Interviewer: The starting design is an 86-residue minibinder with this sequence: GRKEEIKKFIYENLDKELGKMGKVVFTPRDLVKAIYLLIERLKREARNEEDEERRQFLEEVLDDLRYLMDEVAREFGVDIEEVESE

Its target is an L,D-TPase catalytic domain-containing protein from Pseudomonadota: MSYTINVVRSADSGVLTFQHGSVSVDTKCWWDKEVKIDEGSYTGYATRMANKYNADGSKRQGIWLGVGVPVNNNARKANGIFIHKGTSAGWSDGCIVIEEKEVLKIWNAIEPKEIGNITIVVKDQSETVAAPPRPIQPMGKTQFHWICHIRGKKYSLNSMSKYSGLKDF

Modelled complex:
């Protein structure tokens, strides 16, 4: 049984597609602006990443592209390139990133895991990917004490009040 | 602990990035930009880091910053792709 993932890249983002049975993914993707894998066909492996973790402590799901991936017009080879979760170029360390729900759909559909049963096709194209809708923005937050939750940790933005009009409360 | 080290590192370095902007009052877009710039700098640092323990620490910091960037952008309607394209 074999699977195919197609990646078509434009200037700032791309489209990743996957189809198998009833599972269909057609989603926006990003990569590291300084680390761009060459166009080509790669053997992929549905696996778990060595150094990235989910909130529950398990290793993140990813599609590994194997060893010796040419980067920046064959300027070097990389061994740690994955397709994994992320929502923008900043999420990438040279990897191709897509939204978590989409990578999980693909990863869960691929059986067996840990073998080279995926063909990943990467192509460049001049056409621009349509921009997603802008999120609705909250209003009137001049006195807001802002706490962000990241992987079960809380970060307080009030500790950065030195550079903003927002103050500790 | 490890979590407190990461938090302290993030606050200290993000404070420095915000300071480079030369502003007294920051918008949510300014904060997303500062987080993005810090992410990009740390990605380069981690790529060149030979010490495995240091590299792993930076990877954990990067993860937290990426989630932080996403949370700020979502909460305040900032388009990260626009910020990254500047």
């Amino acid at each position: 049984m074999s699977y195919t993932i197609n990646v078509v890249r434009s200037a700032d983002s791309g489209v990743l597609t996957f189809q198998h049975g009833s599972v269909s993914v057609d989603t926006k993707c990003w990569w590291d602006k300084e680390v761009k894998i060459d166009e080509g066909s790669y053997t992929g492996y549905a696996t778990r990443m060595a150094n990235k973790y989910n909130a529950d402590g398990s290793k993140r799901q990813g599609i590994w592209l194997g060893v010796g991936v040419p980067v920046n017009n064959n300027a070097r080879k990389a061994n740690g390139i994955f397709i994994h979760k992320g929502t923008s170029a900043g999420w990438s360390d040279g990897c191709i990133v897509i939204e978590e729900k989409e990578v999980l759909k693909i990863w869960n559909a691929i059986e067996p895991k840990e073998i080279g049963n995926i063909t990943i096709v990467v192509k460049d194209q001049s056409e621009t990917v349509a921009a997603p809708p802008r999120p609705i923005q909250p209003m009137g937050k001049t006195q807001f004490h802002w706490i962000c939750h990241i992987r079960g940790k809380k970060y307080s933005l009030n500790s950065m009040s030195k550079y903003s009009g927002l103050k500790d409360f | 602990g490890r979590k407190e080290e990461i938090k302290k590192f993030i606050y200290e370095n993000l404070d420095k990035e915000l300071g480079k902007m030369g502003k007294v009052v920051f918008t949510p877009r300014d904060l997303v930009k500062a987080i993005y710039l810090l992410i990009e700098r740390l990605k380069r640092e981690a790529r060149n880091e030979e010490d495995e323990e240091r590299r792993q620490f930076l990877e954990e910091v990067l993860d937290d910053l990426r989630y932080l960037m996403d949370e700020v952008a979502r909460e305040f309607g900032v388009d990260i792709e626009e910020v990254e394209s500047e």

How does the binder sit?

Designer: The structures here are predicted, and every verdict on binding is computed from their interfaces, not measured. The binder's first helix rests on target Y155, and its second offers K43, R44 and R47 to the acidic target loop bearing D32 and E34. The third lies across target W91 and I150, while the fourth reaches target K28 and S88.

Interviewer: Take the binder mutations K3E+N48K+D64S. K3 touches target K153, N48 has no steady partner, and D64 pairs with target R151 and K153 and hydrogen-bonds to Y155. What happens?

Designer: Predicted affinity is higher, and this variant becomes the incumbent, the design that further mutations build on. The binder shifts: E3 lies against target I150 and Y155, S64 hydrogen-bonds to the backbone of target H149, and K48 stays free. A small serine may let the helix settle against that strand, though no mutation can be credited alone.

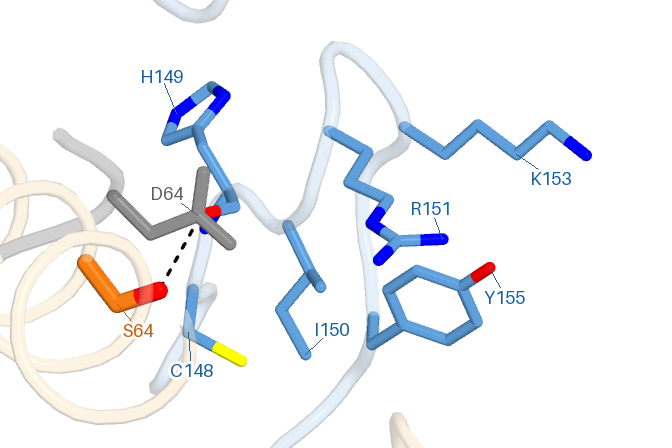
D64S near target H149, R151 and K153, with the old side chain gray, the new one orange and target residues blue. In every panel, a dashed line is a polar contact in that particular model; the text counts only contacts that most of the models share.

Interviewer: What about R66Y+E84W? R66 contacts target G90, W91 and D93, and E84 hydrogen-bonds to target S88 and the backbone of A89 and G90.

Designer: A large predicted loss, with no reliable placement of the binder. Bulky aromatics probably cannot replace the salt bridge to D93 or a carboxylate's grip on backbone amides.

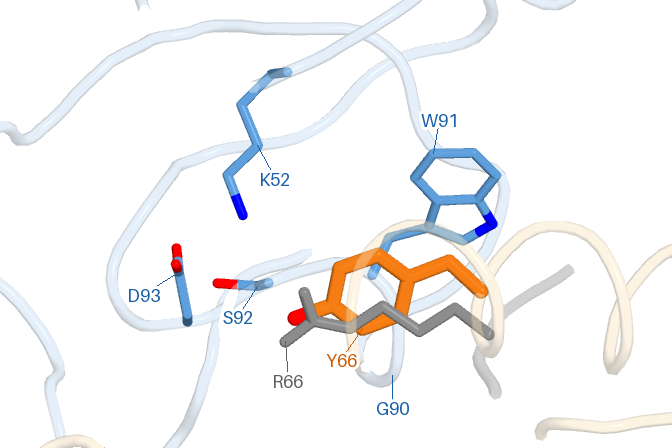
R66Y beside target G90, W91 and D93.

Interviewer: And R47E+E60N? R47 forms salt bridges with target D32 and E34, as E60 does with target R151.

Designer: It is far less likely to bind, by the model, and its position is uncertain. Plausibly E47 repels the acidic loop while neutral N60 gives up a charge pair.

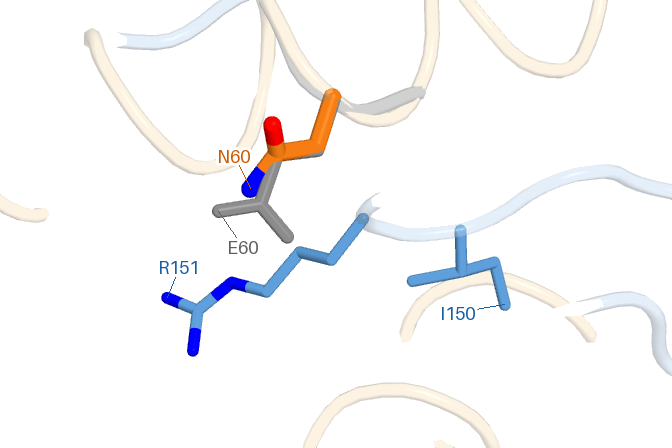
E60N near target I150 and R151, with the variant laid onto the earlier pose.

Interviewer: In E3Q+Y36N, the old E3 contacts target I150 and Y155, while Y36 grazes target K33 and G90. How does that fare?

Designer: Predicted affinity is much lower, and no trustworthy arrangement emerges. The glutamate's charge or the tyrosine's bulk may matter more than those contacts suggest.

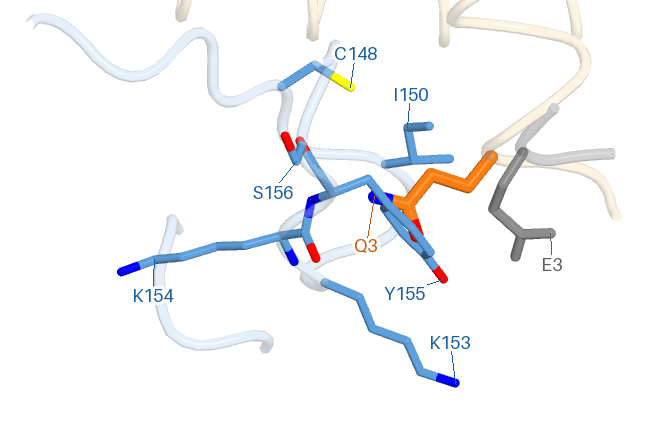
E3Q near target I150 and Y155, with the variant superimposed on the earlier pose.

Interviewer: What of P28A+E81R+E84R? P28 rests on target F169, E81 engages target K28 and W30, and E84 holds the target's S88 loop.

Designer: This is a poorer predicted binder. A28 touches target M139 instead. R84 finds target D12 but sits near target K33, and R81 faces target K28, so repulsion from these lysines is a likely cost.

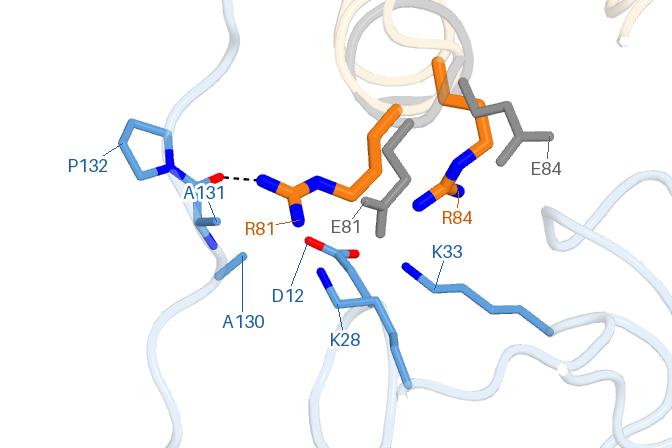
E84R and E81R near target D12, K28 and K33, with the old binder laid onto the new pose.

Interviewer: Consider V25E+E60D. V25 has no lasting target contact, and E60 pairs with target R151.

Designer: A predicted gain, and both mutations join the incumbent. D60 keeps the salt bridge with a shorter side chain, and E25 remains unengaged. Binder Y11 and L14 now touch target L166, while binder D15 loses its bridge to target K162. The contacts don't clearly explain the improvement.

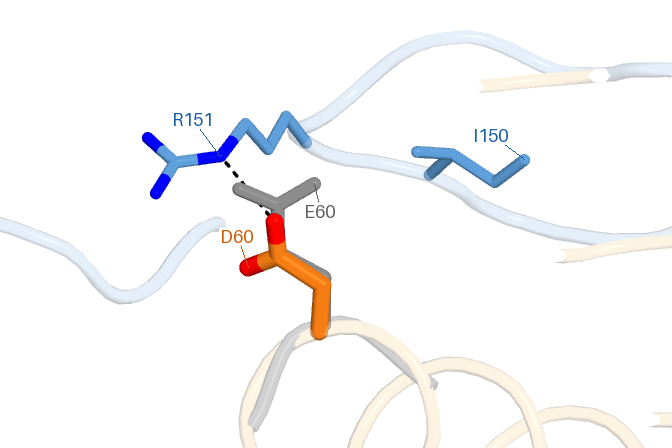
E60D beside target I150 and R151.

Interviewer: F9Y+L37N changes two residues without steady target contacts. Does it matter?

Designer: Predicted affinity is about the same, so the incumbent stays. Neither new residue engages the target, which may explain the tolerance, although binder L14 loses touch with target L166.

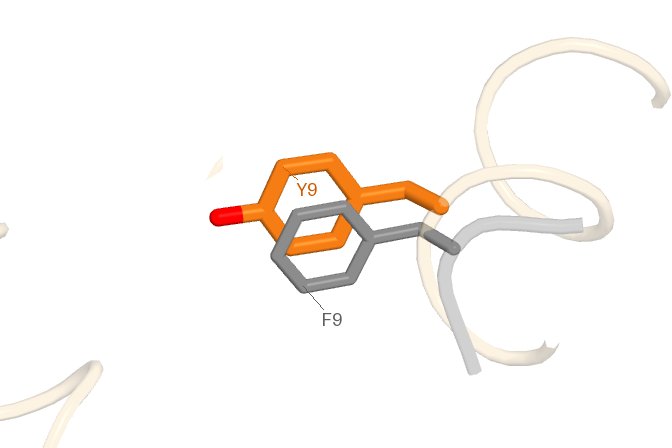
F9Y, with no target residue close enough to draw.

Interviewer: How about L14V+D15G? L14 leans on target L166, and D15 hydrogen-bonds to the backbone of target G165.

Designer: The variant is more likely to bind, by the model, and takes over as incumbent. V14 has no steady contact and G15 only brushes target Y163, so local contacts offer no explanation. Elsewhere, target D93 trades its salt bridge with binder R47 for one with binder R66, which might contribute.

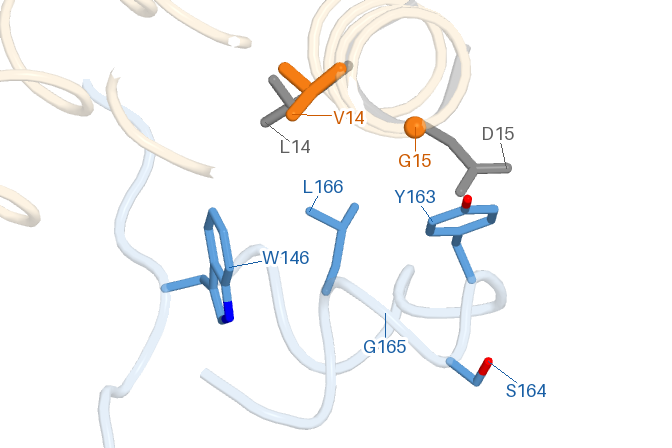
D15G and L14V near target Y163, G165 and L166.

Interviewer: And K7E+E81F? K7 lies against target C148 and L157 and hydrogen-bonds to the backbone of S156. E81 pairs with target K28 and hydrogen-bonds to W30.

Designer: That is expected to hurt badly. E7 keeps only the L157 contact, and F81 rests against target D12 and W30. Packing alone seems a poor replacement for the polar bonds lost at both sites.

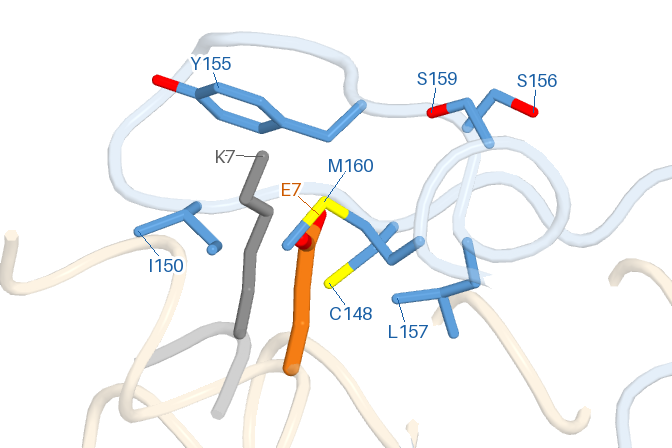
K7E among target C148, S156 and L157.

Interviewer: What does S64V+D79S do? S64 bonds to the backbone of target H149, and D79 is a loop residue without a steady partner.

Designer: Predicted affinity is lower. The binder shifts, V64 meets target L157, and binder E3 and I6 leave target I150. Valine has no hydroxyl for the H149 bond, which may help set the binder's position.

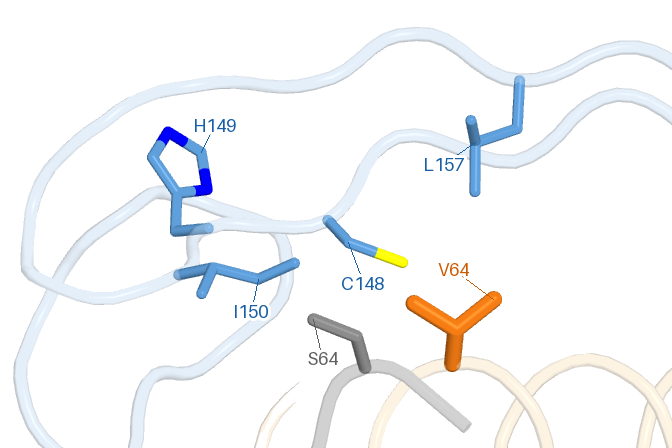
S64V near target H149, I150 and L157.

Interviewer: Take E4Y+R66F+E81D. E4 has no regular contact, R66 engages target G90, W91 and D93, and E81 holds target K28 and W30.

Designer: It is a much poorer predicted binder. Y4 skims target M160, and D81 preserves the glutamate's contacts. F66 still packs but loses the G90 hydrogen bond and D93 salt bridge, making it the likeliest culprit of the three.

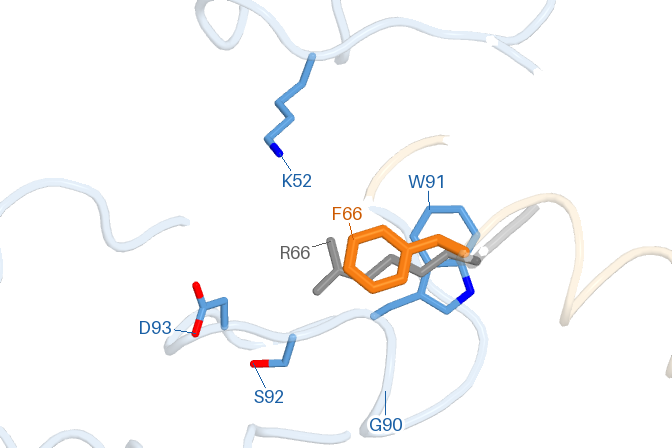
R66F beside target G90, W91 and D93.

Interviewer: E3R+K7L alters the first helix, where E3 touches target I150 and Y155, and K7 touches target C148, S156 and L157. What follows?

Designer: A predicted loss. R3 finds no stable partner, and L7 retains only L157. Leucine's side chain cannot donate a hydrogen bond, and arginine may be unwelcome near target R151 and K153.

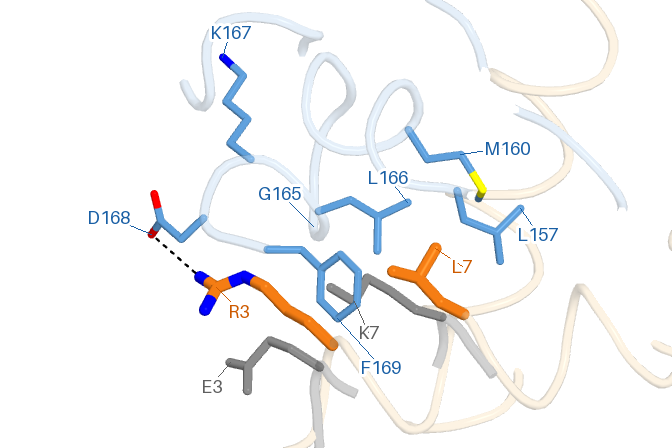
K7L and E3R with target L157, M160 and L166.

Interviewer: What about Y67F+F76I? Y67 sits against target W91 and H149, hydrogen-bonding to target K85 and the backbone of Y53 and A55. F76 nestles against target F144 and F169.

Designer: Predicted affinity falls sharply. F67 keeps ring contacts but, lacking the hydroxyl, loses those hydrogen bonds. I76 leaves both phenylalanines and merely grazes target M139. Either the polar anchor or the aromatic cluster could account for the drop.

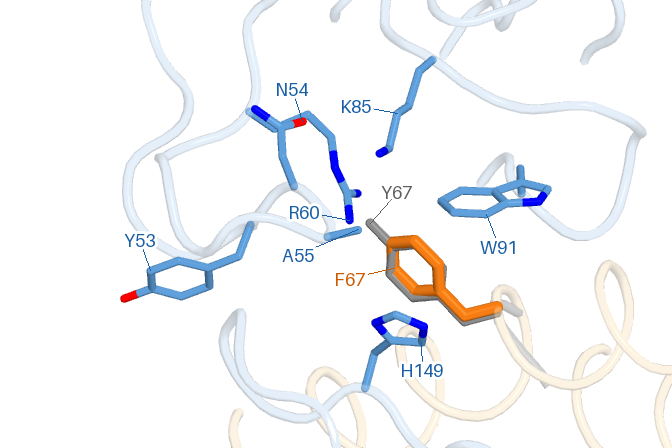
Y67F among target Y53, A55, K85 and W91.

Interviewer: And E3D+R66E? E3 rests on target I150 and Y155, while R66 pairs with target D93 but lies near the like charge of target K52.

Designer: By the model it is far less likely to bind, and it has no dependable pose. Any attraction to K52 may be outweighed by putting an acid next to D93, though shortening E3 could also hurt.

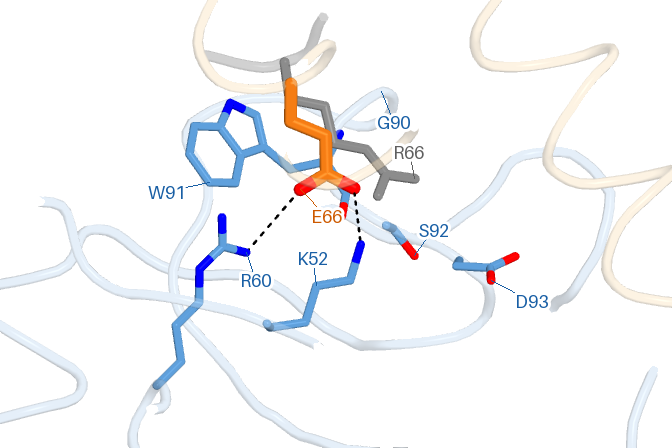
R66E near target K52, W91 and D93.

Interviewer: In I39E+G77D, the old I39 covers target G90, and loop residue G77 just reaches target Q137. How does it do?

Designer: The predicted loss is large, and the binder cannot be placed with confidence. Burying a charge against G90 would probably be costly, and the binder's loop may need glycine's flexibility.

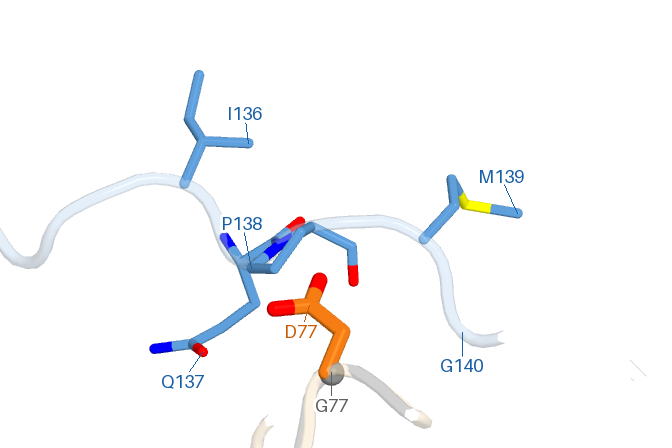
G77D near target Q137, P138 and M139, with the variant laid onto the earlier pose.

Interviewer: Consider E59D+V78K. E59 pairs with target K52 near target D93, and V78 has no steady contact.

Designer: These are expected to hurt. D59 hardly reaches K52, K78 finds no partner, and binder R66 loses its bridge to D93. Glutamate's extra length appears useful here.

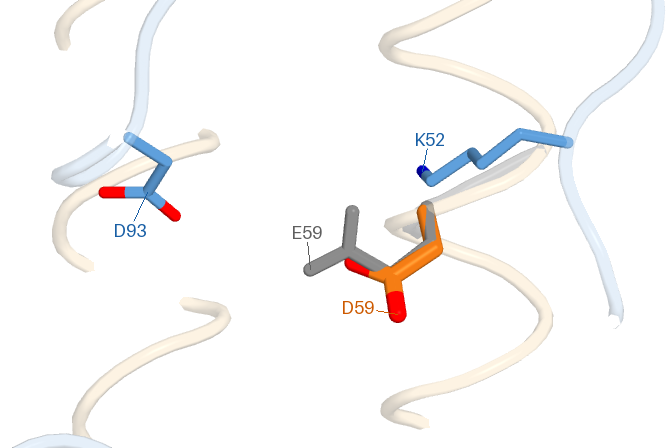
E59D with target K52 and D93.

Interviewer: What of D60W+E81I? D60 pairs with target R151, and E81 bonds to target K28 and W30.

Designer: The result is a poorer predicted binder. W60 lies against R151 and I81 against target W30 and S88, but both salt bridges disappear. These basic sites seem to prefer acids to hydrophobic surface.

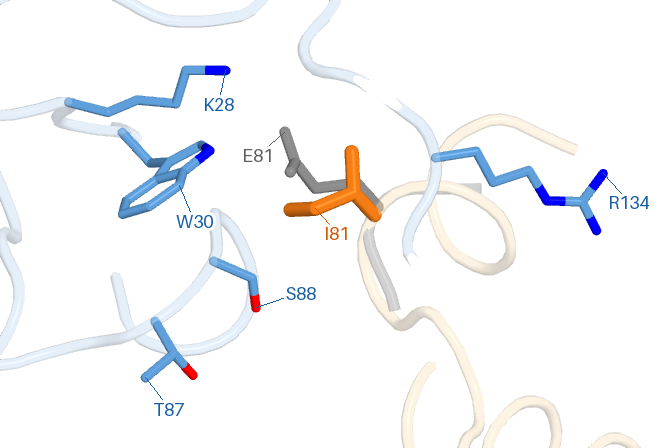
E81I near target K28, W30 and S88.

Interviewer: And Y11F+T27S+S64N? Y11 contacts target L157 and M160, T27 brushes target F169, and S64 bonds to target H149.

Designer: Predicted affinity is lower. In a shifted pose, F11 keeps only L157, S27 skims target I150, and N64 moves to F169. As with valine, losing serine's backbone bond may matter, but the accompanying mutations cloud that reading.

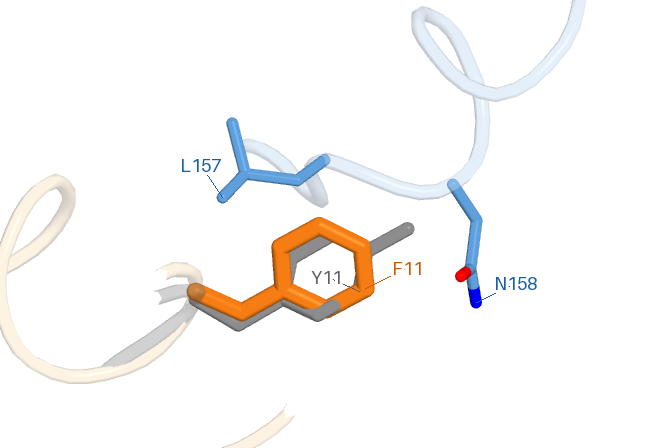
Y11F near target L157 and N158, with the old binder laid onto the new pose.

Interviewer: Which design comes out best overall?

Designer: The incumbent carrying K3E+L14V+D15G+V25E+N48K+E60D+D64S. It is a far better predicted binder than the start, with a confidently modelled interface. Its sequence is: GREEEIKKFIYENVGKELGKMGKVEFTPRDLVKAIYLLIERLKREARKEEDEERRQFLEDVLDSLRYLMDEVAREFGVDIEEVESE

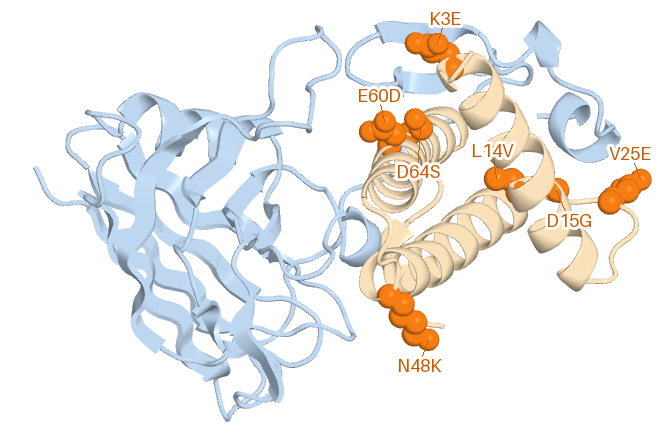
The final complex, with the target pale blue, the binder pale orange and side chains that differ from the start as orange spheres.

Interviewer: So what does this target want from a binder?

Designer: Because the mutations come in groups, preferences at single positions are inferences. On the binder's third helix, the predictions favor side chains that make specific polar bonds: serine at 64 for the target's H149 backbone, arginine at 66 for target G90 and D93, and tyrosine at 67 for the site around target K85.

They also favor matched charges. Binder K43, R44 and R47 face the acidic target D32 and E34, while binder E59, D60 and E81 meet target K52, R151 and K28, respectively. At the binder's ends, E3 and K7 hold the target's I150 to L157 region, and E84 grips its S88 loop. Nonpolar packing comes from binder I39 on target G90 and aromatic F76 against target F144 and F169.

The predictions disfavor reversing those paired charges, shortening E59, burying an acid at 39, or trading hydrogen bonds and salt bridges for hydrophobic bulk.